A protein surface where helices, a strand and loops meet poses a mixed chemical problem: a binder has to cover nonpolar side chains while making up for the water it strips from charges and backbone groups. Here that surface belongs to a PaaI family thioesterase from Burkholderiales, and the binder is a nanobody. Every structure and binding effect described here comes from computation, with no measurement behind it.

The target sequence is MSTTHAFADHIGLRIVESRPGHSICTVTIAAHHLNPHGVVHGAVLFALADTGMGAAVYPQLRPDQSCTTISAQIGYLAAARAGELRCETSVVRLGRTVAHLESRVMCDGQPVATASGQYAITARPPP

The starting nanobody is DVQLQASGGGSVQAGGSLRLSCVASQNISSNSFMGWYRQVPGSQRERVALIGPGIIDYAGSVEGRFTISRDNAKNSIYLQMNNLKPEDSAVYYCRAIFSSDYWGQGTQVTVSS

Folding the sequences together gives this model.
Amino acid sequence: MSTTHAFADHIGLRIVESRPGHSICTVTIAAHHLNPHGVVHGAVLFALADTGMGAAVYPQLRPDQSCTTISAQIGYLAAARAGELRCETSVVRLGRTVAHLESRVMCDGQPVATASGQYAITARPPP
Amino acid sequence: DVQLQASGGGSVQAGGSLRLSCVASQNISSNSFMGWYRQVPGSQRERVALIGPGIIDYAGSVEGRFTISRDNAKNSIYLQMNNLKPEDSAVYYCRAIFSSDYWGQGTQVTVSS
Repeated sequence: MSTTHAFADHIGLRIVESRPGHSICTVTIAAHHLNPHGVVHGAVLFALADTGMGAAVYPQLRPDQSCTTISAQIGYLAAARAGELRCETSVVRLGRTVAHLESRVMCDGQPVATASGQYAITARPPP
Repeated sequence: DVQLQASGGGSVQAGGSLRLSCVASQNISSNSFMGWYRQVPGSQRERVALIGPGIIDYAGSVEGRFTISRDNAKNSIYLQMNNLKPEDSAVYYCRAIFSSDYWGQGTQVTVSS
């Protein structure tokens, strides 16, 4: 329905902080997040980064603006199996038509992924 | 589809108070951003207050006088407006931001000198 809410709610993803240009998202690891090898699925880590990027950008937008992902890239650094995933996202540059973002995903204080993304800023006038 | 119903507008003398309410037609995720916006004829809508995960933000012109709050159990947000000024006269709209934008119908606030 919203930026990530139906999917985010289903996997237990919570936006715990959202400020202009910054966000923090979390997932508490559960069995349904794990791949057949008992490691958190990369899609869960990507969802944290993607949701975090949206949450960091939205508070900076004017009422007549929206944003859409152009691309996002994630690098997986280490396996995660249990604990809390925490994704911190920052807007690196908010341009007129494109925003650049970076995310880091930690598991209980250890880095498990990094991501970068580009979001288009588009016009969306109120009705 | 989410429908938002804003209410609580009216006429009041300067220095008075009003409380606006906005009720959503279905449960609103705690991951949602919601806000109050206002518009005078001939101008664009401006954001008055925003509430979201870990954020409450106000336009400078209303900070200290207006308070946004959220009751997830009632699928509602509120705007308490104190010490109203003639400059606050506008149509007030509530908004919910999910993957799509949802806007309520406006409620008129008129503040007389």

Numbering runs sequentially along each chain, without an antibody scheme. Nanobody residues go by position, while labels such as H5 always mean target residues.

The first mutant changes G to A at position 52, in CDR2, where glycine makes no lasting target contact. It is dropped, with far worse predicted binding, and no reliable docked arrangement emerges. The added methyl may crowd the loop in this setting, but there are no contacts to confirm that.

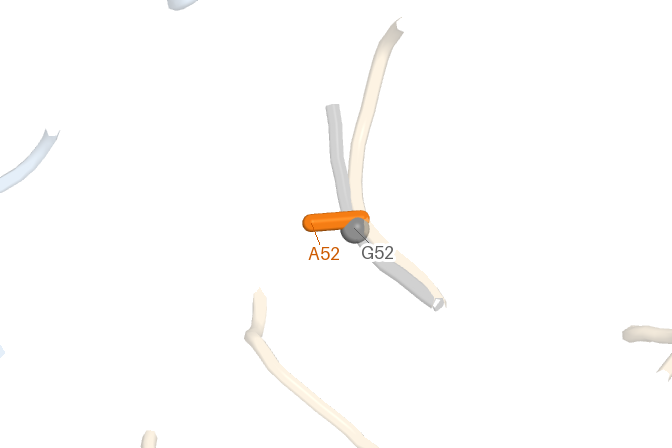
G to A at position 52, overlaid on the earlier pose, with the old side chain gray, the new one orange and no target residue (blue in these close-ups) near enough to draw. In every panel, a dashed line is a polar contact in that particular model; a bond that most other predictions lack is treated as absent in the text.

Next door, P to M at position 53 replaces a proline that rests on I15 and shares a backbone hydrogen bond with S18. Predicted affinity falls far below the current lead's, and the nanobody cannot be placed with confidence. Proline's rigidity probably holds the backbone ready to meet the target strand.

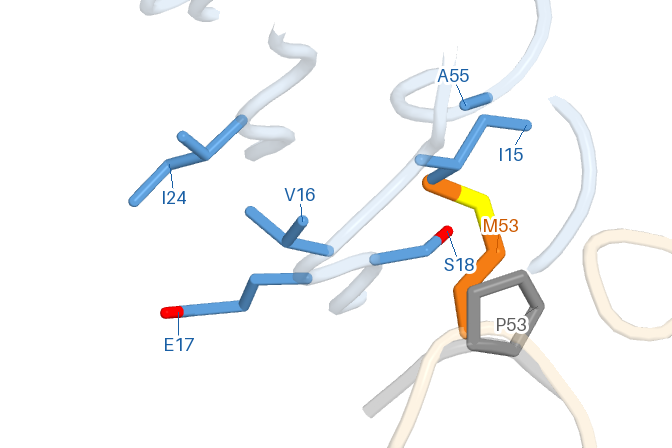
P to M at position 53, overlaid on the earlier pose, near I15, V16, E17 and S18.

The next mutant pairs I to Y at position 55, which touches S18 and P59, with I to F at position 97, in CDR3 against Y58. It seems to bind more strongly in the model, and becomes the current lead. Tyrosine leaves P59 to lie along S18, R19 and P20, while phenylalanine keeps Y58. Broad rings plausibly cover these surfaces better, though neither edit can be credited separately.

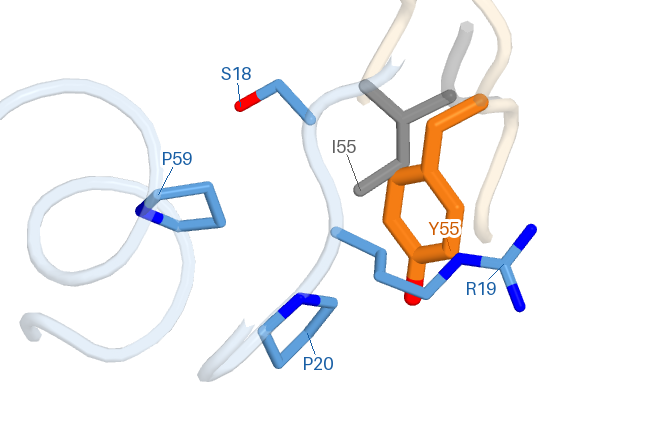
I to Y at position 55, with S18, R19, P20 and P59.

Y to W at position 55 enlarges that ring, together with N to P at position 31, a CDR1 asparagine that touches H5, R14 and I15 and hydrogen-bonds to the backbone of L13 and I15. The model returns severely impaired binding. Tryptophan adds E17 and a bond to the S18 backbone, but proline loses hold of the target, the pose shifts, and position 53 gives up its backbone bond. The new contacts apparently cannot replace those anchors.

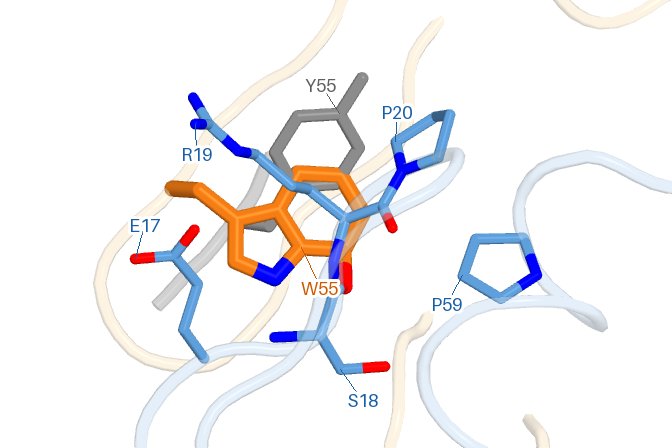
Y to W at position 55, with E17, S18, R19, P20 and P59.

Another mutant combines S to A at position 29, beside H5, with Y to L at position 55, over S18 to P20. Relative to the current lead, it is expected to bind far worse. No trustworthy complex results, so either the missing hydroxyl or the missing ring could be responsible.

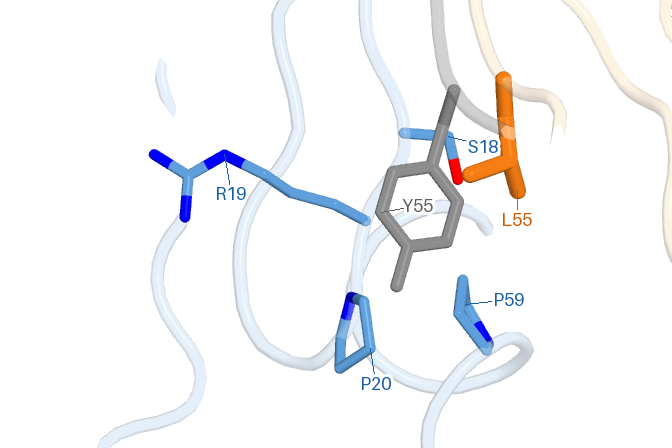
Y to L at position 55, with S18, R19, P20 and P59.

N to D at position 31 alters the amide that bonds to L13 and I15, and D to F at position 101 replaces a CDR3 acid that grazes R124. This one is discarded for much weaker predicted binding, and its placement is uncertain. Aspartate cannot donate hydrogen bonds to backbone carbonyls, a likely cost, although the phenylalanine may contribute.

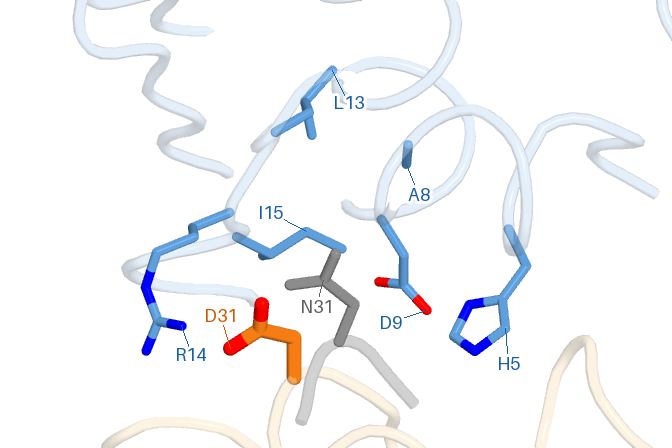
N to D at position 31, overlaid on the earlier pose, near H5, D9, L13, R14 and I15.

S to D at position 32 changes a CDR1 serine that only brushes H5. Computed affinity improves, making this the current lead. Aspartate hydrogen-bonds to T4, so the carboxylate seems to secure the target's N-terminal segment in a way serine does not.

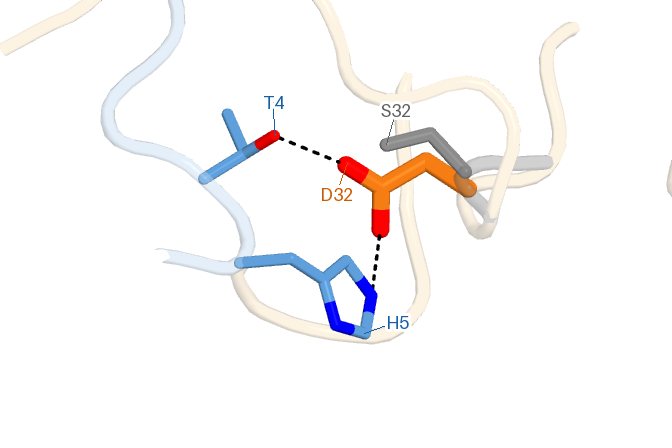
S to D at position 32, with T4 and H5.

Y to D at position 55 and F to L at position 97 remove the rings against S18 to P20 and Y58, respectively. The mutant appears far weaker than the current lead in the prediction, with no dependable binding geometry. Lost aromatic surface is a reasonable explanation, but the two edits cannot be separated.

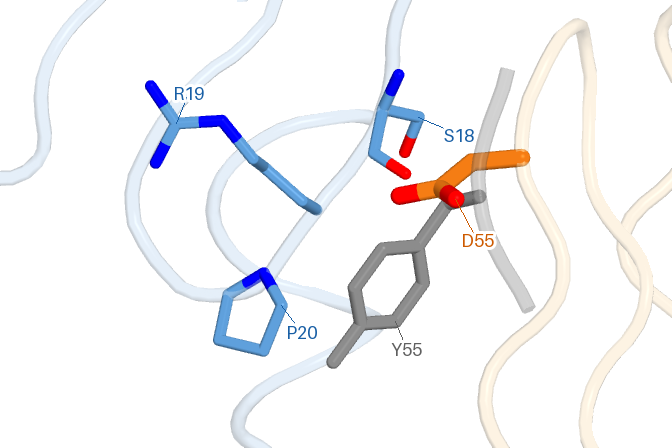
Y to D at position 55, with S18, R19 and P20.

In CDR1, N to A at position 27 trims a residue touching M1 and S2, while N to I at position 31 replaces the amide bonded to L13 and I15. The calculation reports impaired binding. Alanine makes no lasting contact, isoleucine keeps only I15, and positions 29 and 32 lose their bonds to T4. Hydrophobic contact looks like a poor substitute for this polar network.

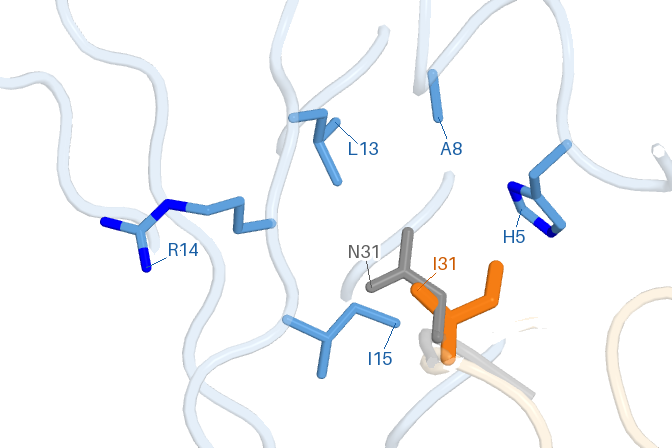
N to I at position 31, with H5, A8, L13, R14 and I15.

S to D at position 29 alters a serine that touches H5 and bonds to T4 through the backbone. Against the current lead, predicted binding is worse. Aspartate keeps H5 but sits close to D9, and the bonds from position 31 to L13 and position 32 to T4 disappear. Repulsion between the acids probably unsettles the loop.

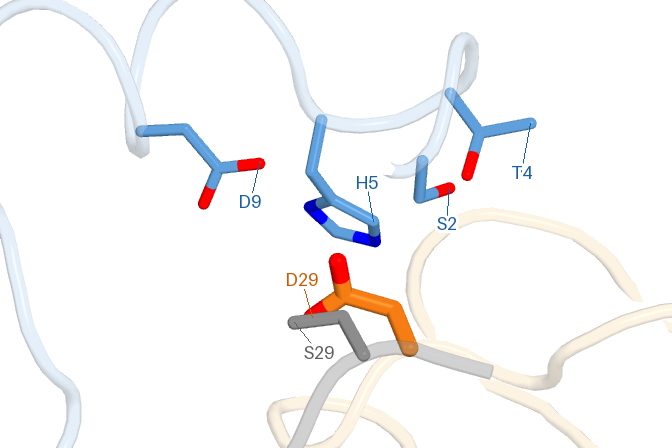
S to D at position 29, with S2, T4, H5 and D9.

D to S at position 32 reverts the T4 partner, alongside F to L at position 98, whose CDR3 ring nestles among H5, I15, T51, G54, A55 and Y58. The mutant is set aside, as it is predicted to bind worse. Serine hardly reaches T4, and leucine retains only A55 and Y58. Leucine likely underfills the hollow, though the lost hydrogen bond could matter too.

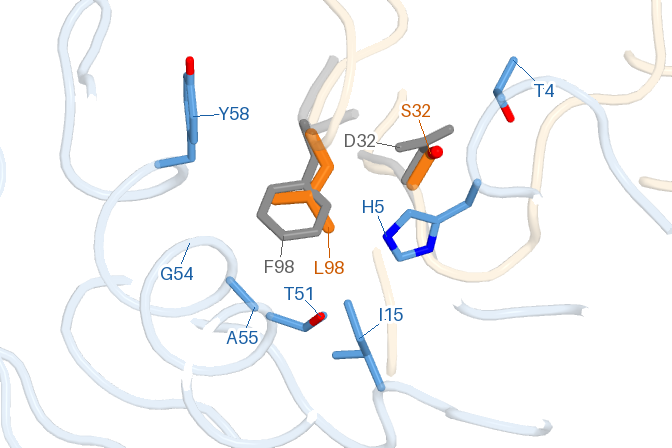
F to L at position 98 and D to S at position 32, with T4, H5, I15, T51, G54, A55 and Y58.

The same D to S at position 32 now accompanies I to M at position 28, which skims S2 and T4. Modelled affinity declines from the current lead. Methionine settles against T4, but serine makes no hydrogen bond, and the arginine at position 95 ends up near R124. The lost bond and that like-charge approach may outweigh the added packing.

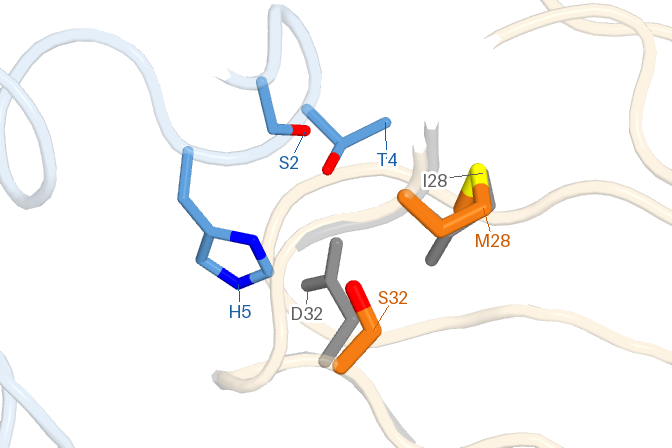
D to S at position 32 and I to M at position 28, with S2, T4 and H5.

D to G at position 32 and D to L at position 101 remove two acids, one bonded to T4 and the other now in a salt bridge with R124. This mutant seems to bind far less strongly, by the computation. Glycine loses contact, leucine only grazes Y58 and R124, and position 98 slips off I15. Giving up two polar anchors together probably explains the size of the fall.

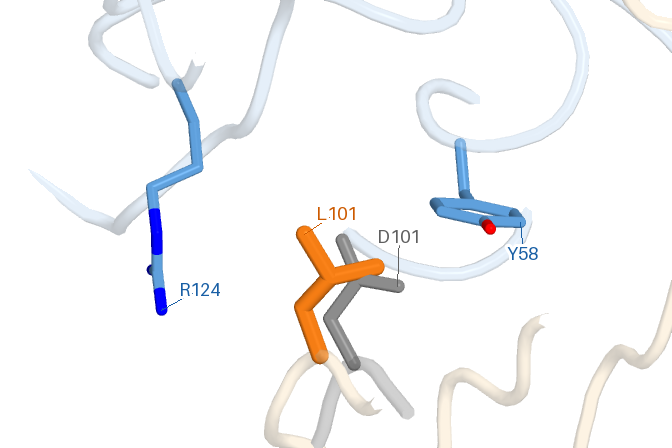
D to L at position 101, with Y58 and R124.

P to M at position 53 returns in the current lead, where proline touches I15, E17 and S18 and keeps its backbone bond. The model gives greatly impaired binding and no settled complex. The same result in two backgrounds strengthens the case for a constrained backbone here.

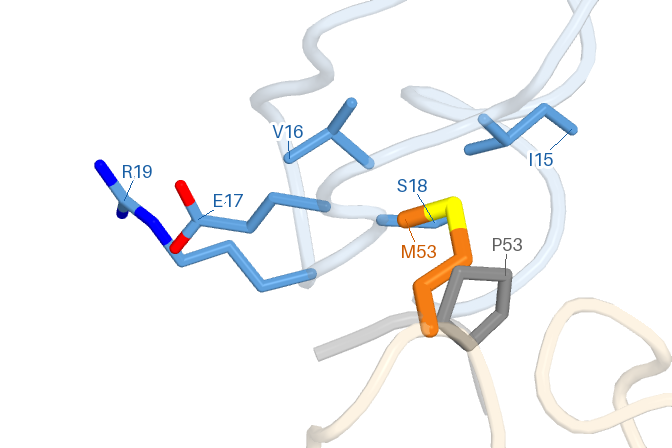
P to M at position 53, overlaid on the earlier pose, near I15, V16, E17, S18 and R19.

S to H at position 29, the neighbor of T4 and H5, comes with G to A at position 52, where glycine still has no regular partner. Relative to the current lead, the mutant is predicted to bind better, and takes its place. Histidine keeps H5, hydrogen-bonds to D9 and makes a backbone bond with T3; alanine touches S18. The aspartate at position 32 trades T4 for T3 and H5. A donor facing D9 makes chemical sense, but neither edit is isolated here, and the contacts do not explain why alanine fared so poorly earlier.

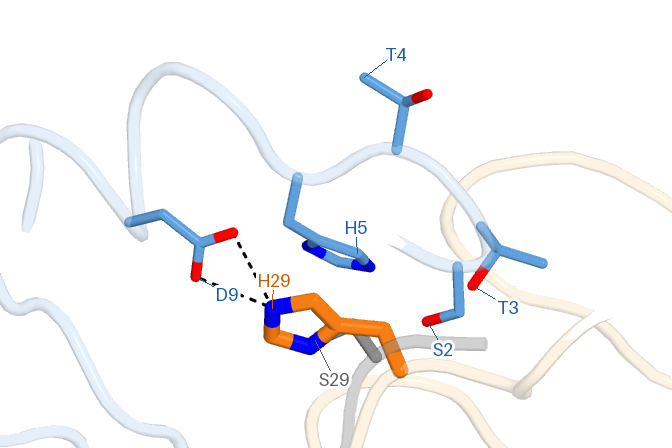
S to H at position 29, with S2, T3, T4, H5 and D9.

D to Y at position 32 replaces the acid bonded to T3 and H5, and S to F at position 99 enlarges a CDR3 residue beside H5. The mutant is dropped, with far worse predicted binding. Tyrosine touches I15 and phenylalanine reaches H5 and T51, but positions 29 and 31 lose H5, and the bond to D9 breaks. The added bulk probably displaces CDR1.

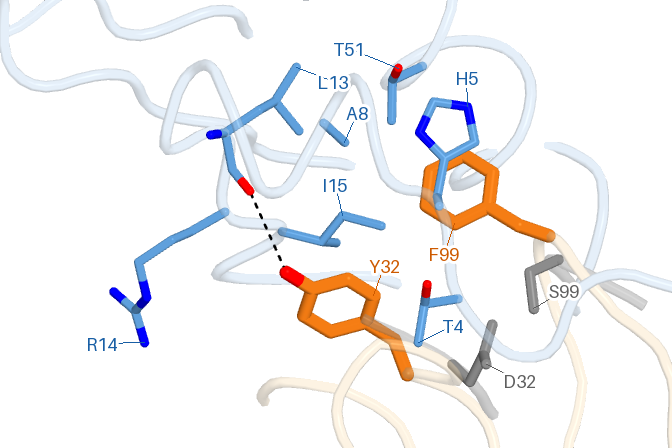
D to Y at position 32 and S to F at position 99, with T4, H5, R14, I15 and T51.

The best design overall carries S to H at position 29, S to D at 32, G to A at 52, I to Y at 55 and I to F at 97. It is predicted to bind far better than the start, with a confidently modelled interface.

Its sequence is DVQLQASGGGSVQAGGSLRLSCVASQNIHSNDFMGWYRQVPGSQRERVALIAPGYIDYAGSVEGRFTISRDNAKNSIYLQMNNLKPEDSAVYYCRAFFSSDYWGQGTQVTVSS

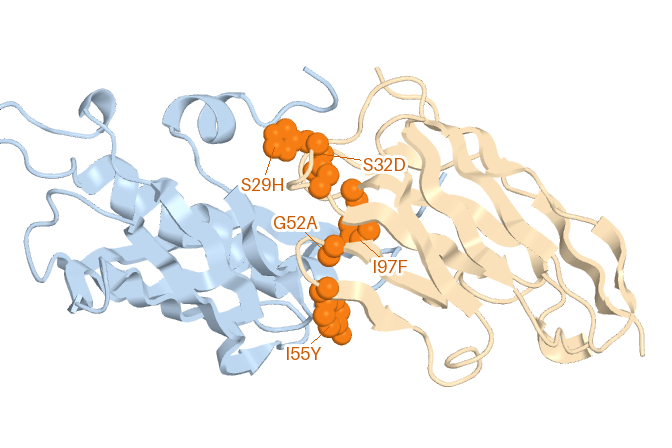
The final complex, with the target pale blue, the nanobody pale orange and side chains that differ from the start as orange spheres.

For this target, the predictions favor a polar CDR1: histidine at position 29 facing D9, asparagine at 31 for the backbone of L13 and I15, and aspartate at 32 for the N-terminal segment. In CDR2 they favor proline at 53 against the strand and tyrosine at 55 along S18 to P20, with alanine at 52 supported only in the later background. In CDR3 they favor phenylalanine at 98 in the hollow by A55 and Y58, and an acid at 101 for R124. Phenylalanine at 97 is carried along, though it has no steady contact in the final complex. Several of these preferences rest on paired edits. The predictions argue against an acid beside D9, methionine in place of the proline, shrinking the aromatic side chains, and crowding H5 or trading its surrounding hydrogen bonds for hydrophobic bulk.